# Mutating a minibinder against a DinB-like domain-containing protein

The target is a DinB-like domain-containing protein from Chloroflexota.

Target sequence: MPRLPDDVVPVFERFVRGPSVVREAVNGVGPAAISRPGKGGWSIRDVLVHLSDAELVRATRFRLILAEDEPAIFGFEEDRWKRKLQYLWRSPEAALALFDALRFTSAELLRQFDAKAWDRAGIHESEGPLSVRELLVRGADHAELHADQIRELRRQLEPPPG

Starting binder: GFRSNAERQRYIRDKIVEGYRYIFPDEEPDLRASGYASPDADASVESLLAFFRGRLPKGYELKAFKDMLYQLEDFFLPDDFARAKAVLD

Co-folded model of the target and the binder:
Amino acid sequence: MPRLPDDVVPVFERFVRGPSVVREAVNGVGPAAISRPGKGGWSIRDVLVHLSDAELVRATRFRLILAEDEPAIFGFEEDRWKRKLQYLWRSPEAALALFDALRFTSAELLRQFDAKAWDRAGIHESEGPLSVRELLVRGADHAELHADQIRELRRQLEPPPG
Amino acid sequence: GFRSNAERQRYIRDKIVEGYRYIFPDEEPDLRASGYASPDADASVESLLAFFRGRLPKGYELKAFKDMLYQLEDFFLPDDFARAKAVLD
């Protein structure tokens, strides 16, 4: 009976909660704020679309590393993807739905493996070996980081309540 | 790809109007004055950009609008993009 390693359980729970953390951060944002860039040049819409595209990459990496022997994996440049993949004209609702599905199906997959699988790695072009375990940690951190970014953008862009 | 430059220009104009509305959702410019809503599609991309530029305050809002234009760069022919960019300078 495969079980998550004890040391993985806390970060796995953070990973699984990513969708709710992001949705809580964005809850109630209106059209006046969602597409306006903050100081860093990114809007809340850009962050949501980035979350889904980055998660698509992460979900693919999980599958490659679990199914292939030391596969090559590649990074991407976030600002380039924002420009080239038309983030302003993308649906935040579709982005959230895709992020949810990728997190759910990746978590479903990862629960099927024992401790040995968590140390499997792919070879990142510039970072070297990148394990399933490290991908999980990065995924949990990434959603929380961007939820914080969304909250900061709301402080910059929304009027104060009342 | 586009079948014609006219098709390309219409696509770019539609994207610009949609992008403007996303960035500035409380603004309701009368696009009839720009020629954009005309069935003849007489407004050029340059004329449409000049129309919106004349309505934007300086600073942050113009920067957001320029950033939108750069997201459309690959749809332009290169010389057309250079001219469009110059309208917003």
């Amino acid at each position: 009976m495969p079980r998550l390693p004890d040391d993985v359980v806390p970060v796995f729970e953070r990973f699984v909660r990513g969708p709710s953390v992001v949705r809580e951060a964005v809850n109630g944002v209106g059209p006046a704020a969602i597409s306006r860039p903050g100081k860093g040049g990114w809007s809340i819409r850009d962050v949501l679309v980035h979350l889904s595209d980055a998660e698509l990459v992460r979900a693919t990496r999980f599958r490659l590393i679990l199914a292939e022997d030391e596969p090559a994996i590649f990074g991407f440049e976030e600002d380039r993807w924002k420009r080239k993949l038309q983030y302003l004209w993308r649906s935040p609702e579709a982005a959230l739905a895709l992020f949810d599905a990728l997190r759910f199906t990746s978590a479903e997959l990862l629960r099927q493996f024992d401790a040995k699988a968590w140390d499997r790695a792919g070879i990142h072009e510039s970072e070297g070996p990148l394990s399933v375990r490290e991908l999980l940690v990065r995924g949990a951190d990434h959603a929380e980081l961007h939820a914080d970014q969304i909250r900061e953008l709301r402080r910059q862009l929304e009027p104060p309540p009342g | 790809g586009f079948r014609s430059n006219a098709e390309r220009q219409r696509y770019i104009r539609d994207k610009i109007v949609e992008g403007y509305r996303y960035i500035f959702p409380d603004e309701e410019p009368d696009l009839r004055a720009s020629g954009y809503a005309s069935p003849d599609a007489d407004a050029s991309v340059e004329s449409l950009l000049a129309f919106f530029r004349g309505r934007l305050p300086k600073g942050y809002e113009l920067k957001a609008f320029k950033d939108m234009l750069y997201q459309l760069e690959d749809f332009f022919l290169p010389d057309d993009f250079a001219r469009a960019k110059a309208v917003l300078d």

Every structure and outcome here is computed, with a prediction model's interface score standing in for an experiment.

## Y to N at position 22, Y to F at position 60

With these two mutations, predicted binding stays about the same. In the binder's helix 1, Y22 rests against the target's R45, L88 and W89. N22 gives up that packing, but hydrogen-bonds to the backbone of L88 and, through its own backbone, to target S35.

In a binder loop, F60 lacks the hydroxyl that Y60 offers to the backbone of target P37, though it lies against both P37 and R36. The gains and losses may cancel. The starting sequence remains the working design.

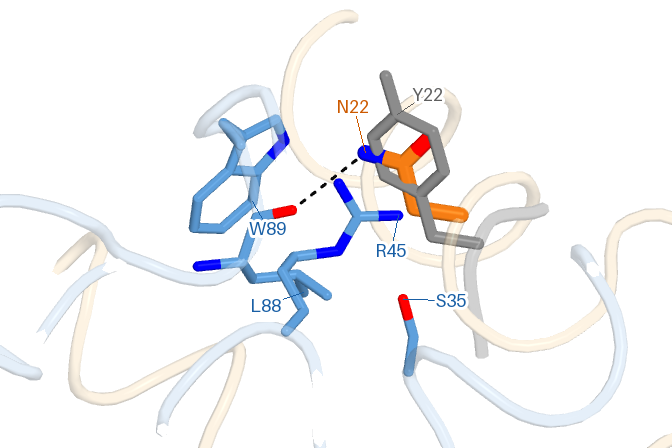
Y to N at binder position 22, with the old side chain in gray, the new one in orange, and target S35, R45, L88 and W89 in blue. Here and below, any dashes link polar atoms that lie close in one sampled model; a bond that most other predictions lack is treated as absent in the text.

## K to I at position 63

This variant is predicted to bind far more weakly. Neither lysine nor isoleucine at this helix 3 position holds a lasting contact with the target, so contacts do not explain the drop. A hydrophobic, beta-branched residue may suit the helix poorly here. K63 stays.

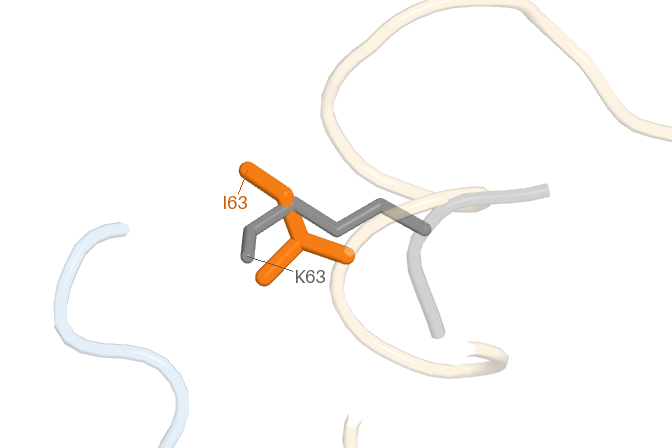
K to I at binder position 63, with no target residue near enough to draw.

## F to Y at position 24

Adding a hydroxyl to this loop residue gives a variant that underperforms in silico. F24 grazes target R36, whereas Y24 has no stable partner on the target, and binder Y60 loses its hydrogen bond to the backbone of target P37. The more polar ring may shift the loop and its surroundings. The mutation is dropped.

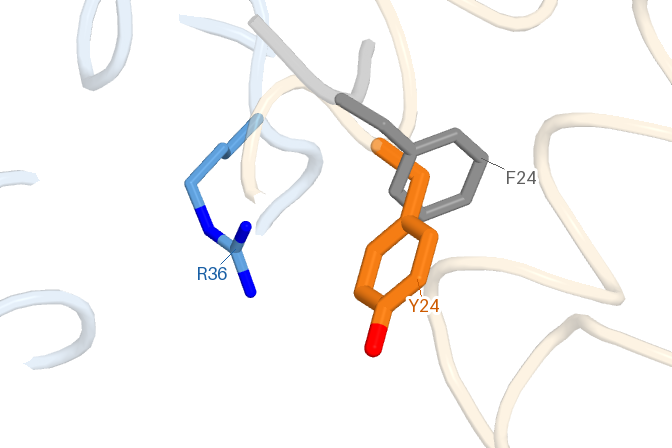
F to Y at binder position 24, beside target R36.

## Y to L at position 22, A to F at position 64

Together, these mutations are predicted to make the design bind more tightly. L22 loses tyrosine's contact with target R45 but still packs against L88 and W89, and its backbone now hydrogen-bonds to target S35. In helix 3, A64 reaches only target P37, while the larger F64 extends along that loop to K39 and G41.

Binder Y60's hydrogen bond to P37 disappears, apparently an affordable loss. Either mutation could be behind the gain, and both enter the working design.

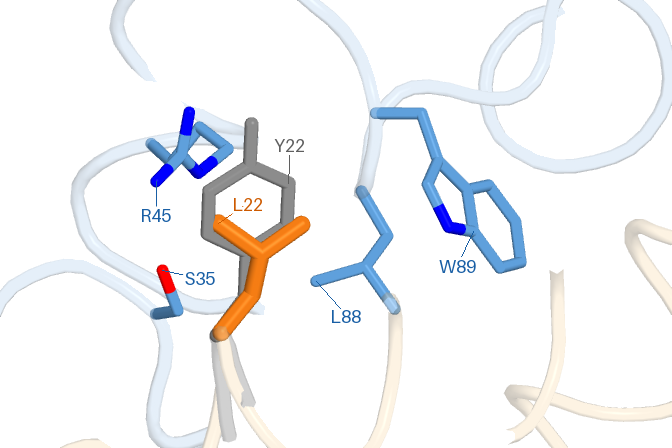
Y to L at binder position 22, among target S35, R45, L88 and W89.

## L to F at position 22

Predicted binding is weaker with a ring back at position 22. F22 still meets the target's L88 and W89, but its backbone no longer bonds to target S35. That bond appears with asparagine and leucine and is absent with tyrosine and phenylalanine, which suggests that a bulky ring keeps the binder's backbone from settling into place. L22 is retained.

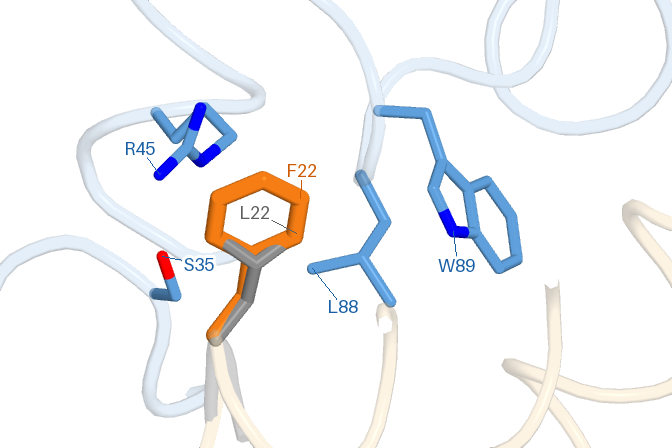
L to F at binder position 22, with target S35, R45, L88 and W89.

## E to S at position 18

By the score, this helix 1 variant is about level with the working design. E18 leans against target W89, and the shorter S18 hydrogen-bonds to it instead. The exchange looks roughly even, and E18 stays.

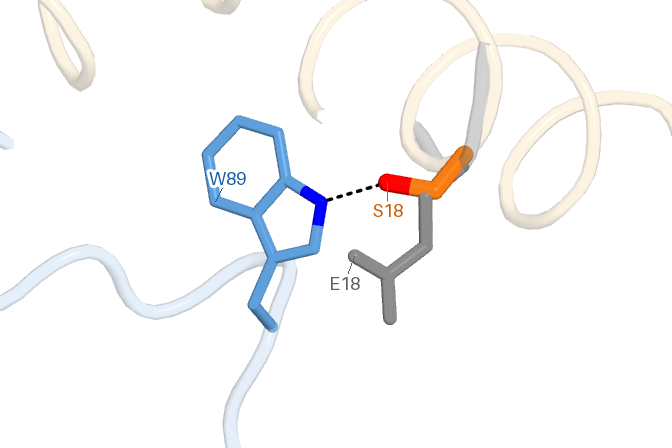
E to S at binder position 18, next to target W89.

## I to A at position 23, P to I at position 25

The double mutant is inferior by the score. I23, in helix 1, fits against the target's R36 and L88, while A23 only brushes A32 and S35. In the following binder loop, I25 meets target P31 and A32 just as P25 does. Elsewhere, binder L22 loses target L88, and binder F64 picks up L88 while leaving G41.

Lost hydrophobic bulk at position 23 is a plausible cause, though the pair does not isolate it. Neither mutation is kept.

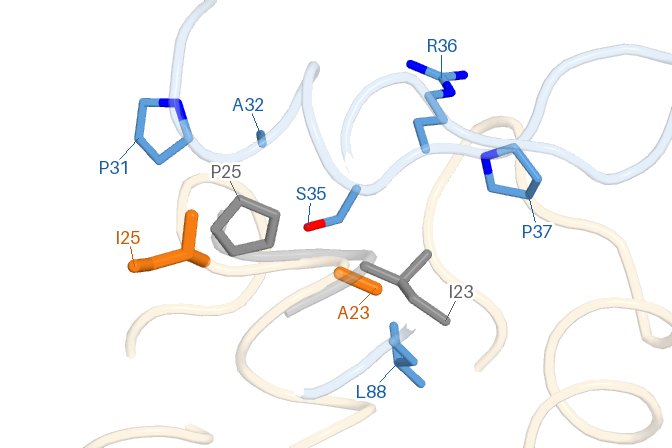
I to A at binder position 23 and P to I at position 25, with target P31, A32, S35, R36, P37 and L88.

## F to Y at position 64, M to Y at position 68

With these two tyrosines in helix 3, the design is predicted to bind worse. Y64 keeps the target's P37 and G41 but loses K39. M68 lies against target L88 and W89, whereas Y68 keeps L88, trades W89 for P37 and hydrogen-bonds to the backbone of target S35.

The new bond does not rescue the pair, perhaps because flexible methionine fits the hydrophobic patch better than a rigid ring. F64 and M68 remain.

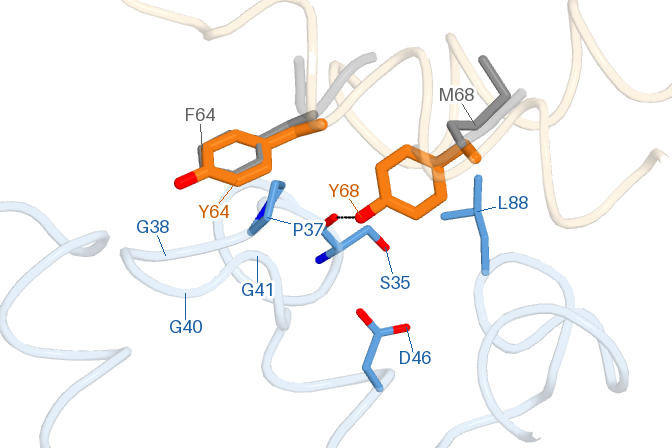
F to Y at binder position 64 and M to Y at position 68, near target residues including S35, P37, G41 and L88.

## F to R at position 64, Q to I at position 71

This variant underperforms in silico by a wide margin. In the working design, F64 covers the target's P37 loop, while Q71, also in helix 3, sits against target R83, Q86 and W89 and hydrogen-bonds to the backbone of Y87 and L88.

The variant cannot be placed reliably on the target, so its new contacts are unknown. Isoleucine's side chain cannot make glutamine's hydrogen bonds, and arginine brings positive charge toward an already basic surface. Either could matter, and both are discarded.

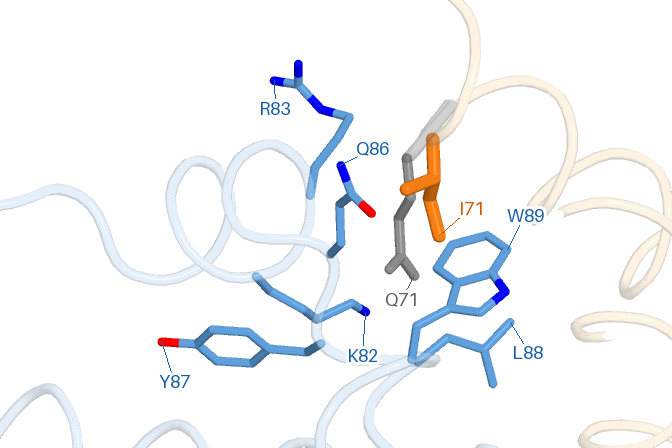
Q to I at binder position 71, with target K82, R83, Q86, Y87, L88 and W89.

## D to L at position 26, Q to T at position 71

The pair is predicted to bind more weakly. Loop position 26 skims target A32 before and after. T71 still contacts target R83 and W89, and its backbone bonds to Q86, but the bonds to the backbone of Y87 and L88 are gone. Binder K15 gains a hydrogen bond to Q86, while binder M68 and Y70 lose their packing against L88 and R83, respectively.

Threonine is probably too short to do glutamine's job, although L26 may contribute. The working design is unchanged.

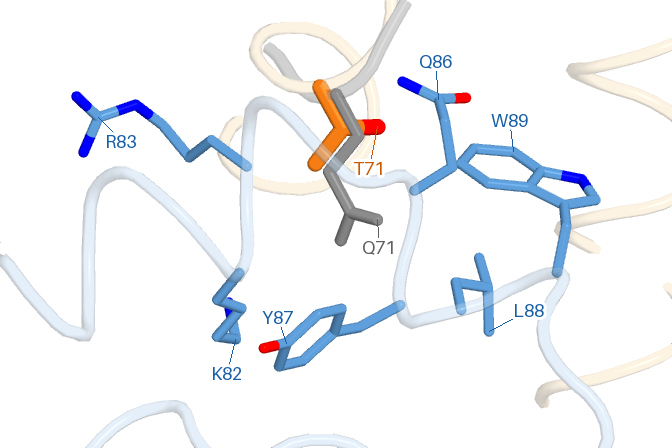
Q to T at binder position 71, with target K82, R83, Q86, Y87, L88 and W89.

## F to N at position 75

This single helix 3 mutation outperforms the working design in silico. F75 simply rests against target Q86, whereas N75 hydrogen-bonds to it. Binder K15 and the backbone of binder Q71 also gain bonds to Q86, although binder L22 slips off target W89.

A small amide seems a better partner for the polar Q86 than a large hydrophobic ring, and it may leave room for neighbors to join in. N75 is carried forward.

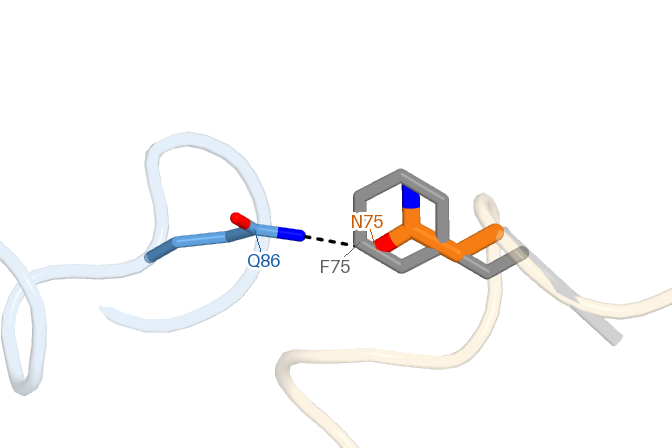
F to N at binder position 75, beside target Q86.

## F to A at position 64, Y to E at position 70

Against the updated working design, this variant is inferior by the score. F64 now contacts the target's P37 and G41, and alanine keeps only P37. Further along helix 3, E70 lies against target R83 as Y70 does. The contacts point toward the missing ring at position 64, but this pair alone cannot settle it. Both mutations are dropped.

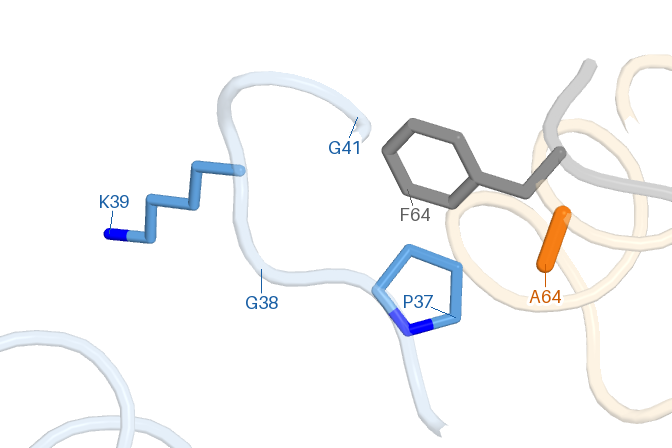
F to A at binder position 64, with target P37, G38, K39 and G41.

## G to E at position 54, Y to E at position 70

These two glutamates leave predicted binding about where it is. Position 54, in helix 2, has no persistent target contact with either residue. E70 only grazes target R83, where Y70 packs, and binder M68 loses touch with target L88. Extra negative charge brings no evident benefit despite the basic site, and neither mutation is adopted.

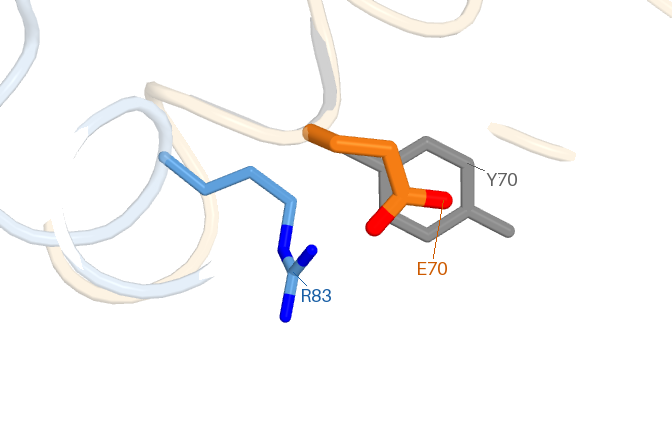
Y to E at binder position 70, beside target R83.

## D to E at position 42

Lengthening this acidic loop residue makes no clear difference in silico. The charge is preserved, and neither side chain engages the target consistently. D42 stays.

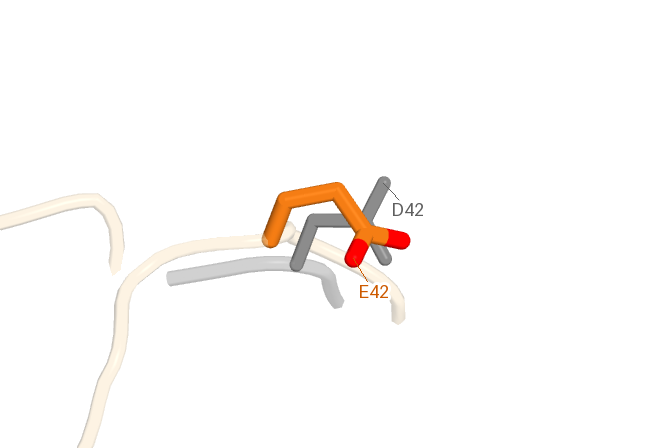
D to E at binder position 42, with no target residue within drawing range.

## Y to E at position 70

On its own, this mutation is predicted to bind about as well as the working design. Again the contact with target R83 becomes marginal, and binder M68 comes away from target L88. Since E70 alone is tolerated, the earlier decline when it is paired with A64 most likely comes from removing F64. The working design keeps Y70.

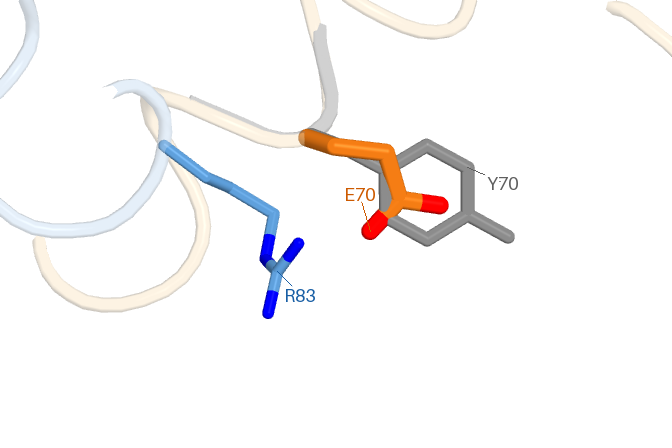
Y to E at binder position 70, shown with target R83.

## Q to W at position 9

Predicted binding is weaker with tryptophan at this helix 1 position. Neither Q9 nor W9 makes a lasting target contact, yet binder Y60 loses target P37 and binder F64 loses target G41. The large ring may act indirectly, by changing how the binder's own helices sit together. Q9 is retained.

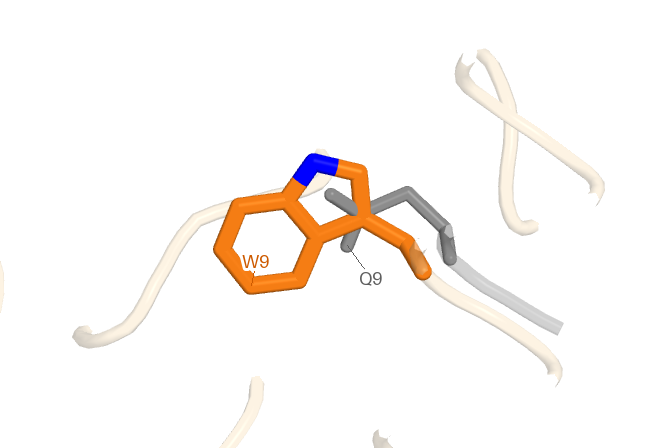
Q to W at binder position 9, with no target residue close enough to show.

## The final design

The best design carries Y to L at position 22, A to F at position 64 and F to N at position 75. It is predicted to bind far better than the starting binder, and its interface is modelled with confidence.

Final sequence: GFRSNAERQRYIRDKIVEGYRLIFPDEEPDLRASGYASPDADASVESLLAFFRGRLPKGYELKFFKDMLYQLEDNFLPDDFARAKAVLD

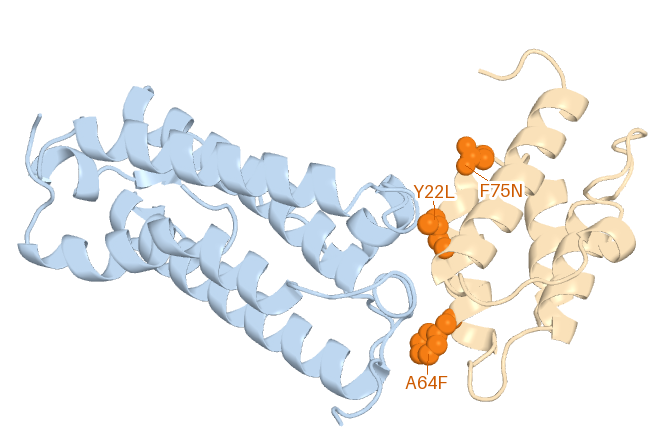
The whole final complex, with the target in pale blue, the binder in pale orange and the side chains that differ from the start as orange spheres.

## What this target wants from a binder

The predictions favor nonpolar packing around the target's L88 and W89, supplied by binder L22, I23, M68 and L72, with K15 and E18 also lying against W89. At binder position 22 they prefer leucine to phenylalanine, probably because it packs while permitting the backbone bond to target S35. The target's P37 loop appears to suit a phenylalanine at binder position 64, alongside Y60, while binder F24 and P25 cover target R36, P31 and A32.

On the polar side of the site, the predictions favor amides. Binder Q71 is long enough to bond to the backbone of target Y87 and L88, and binder N75 pairs with target Q86. Binder D74 adds a salt bridge to target K84, though no variant tests its value.

The binder tolerates serine at position 18 and glutamate at positions 42, 54 and 70. The predictions argue against tyrosine at 24 and, on the evidence of paired mutations, against shrinking I23 or F64, replacing Q71, or putting tyrosines at both 64 and 68. They also disfavor isoleucine at 63 and tryptophan at 9, so a position with no steady hold on the target is not automatically free to change.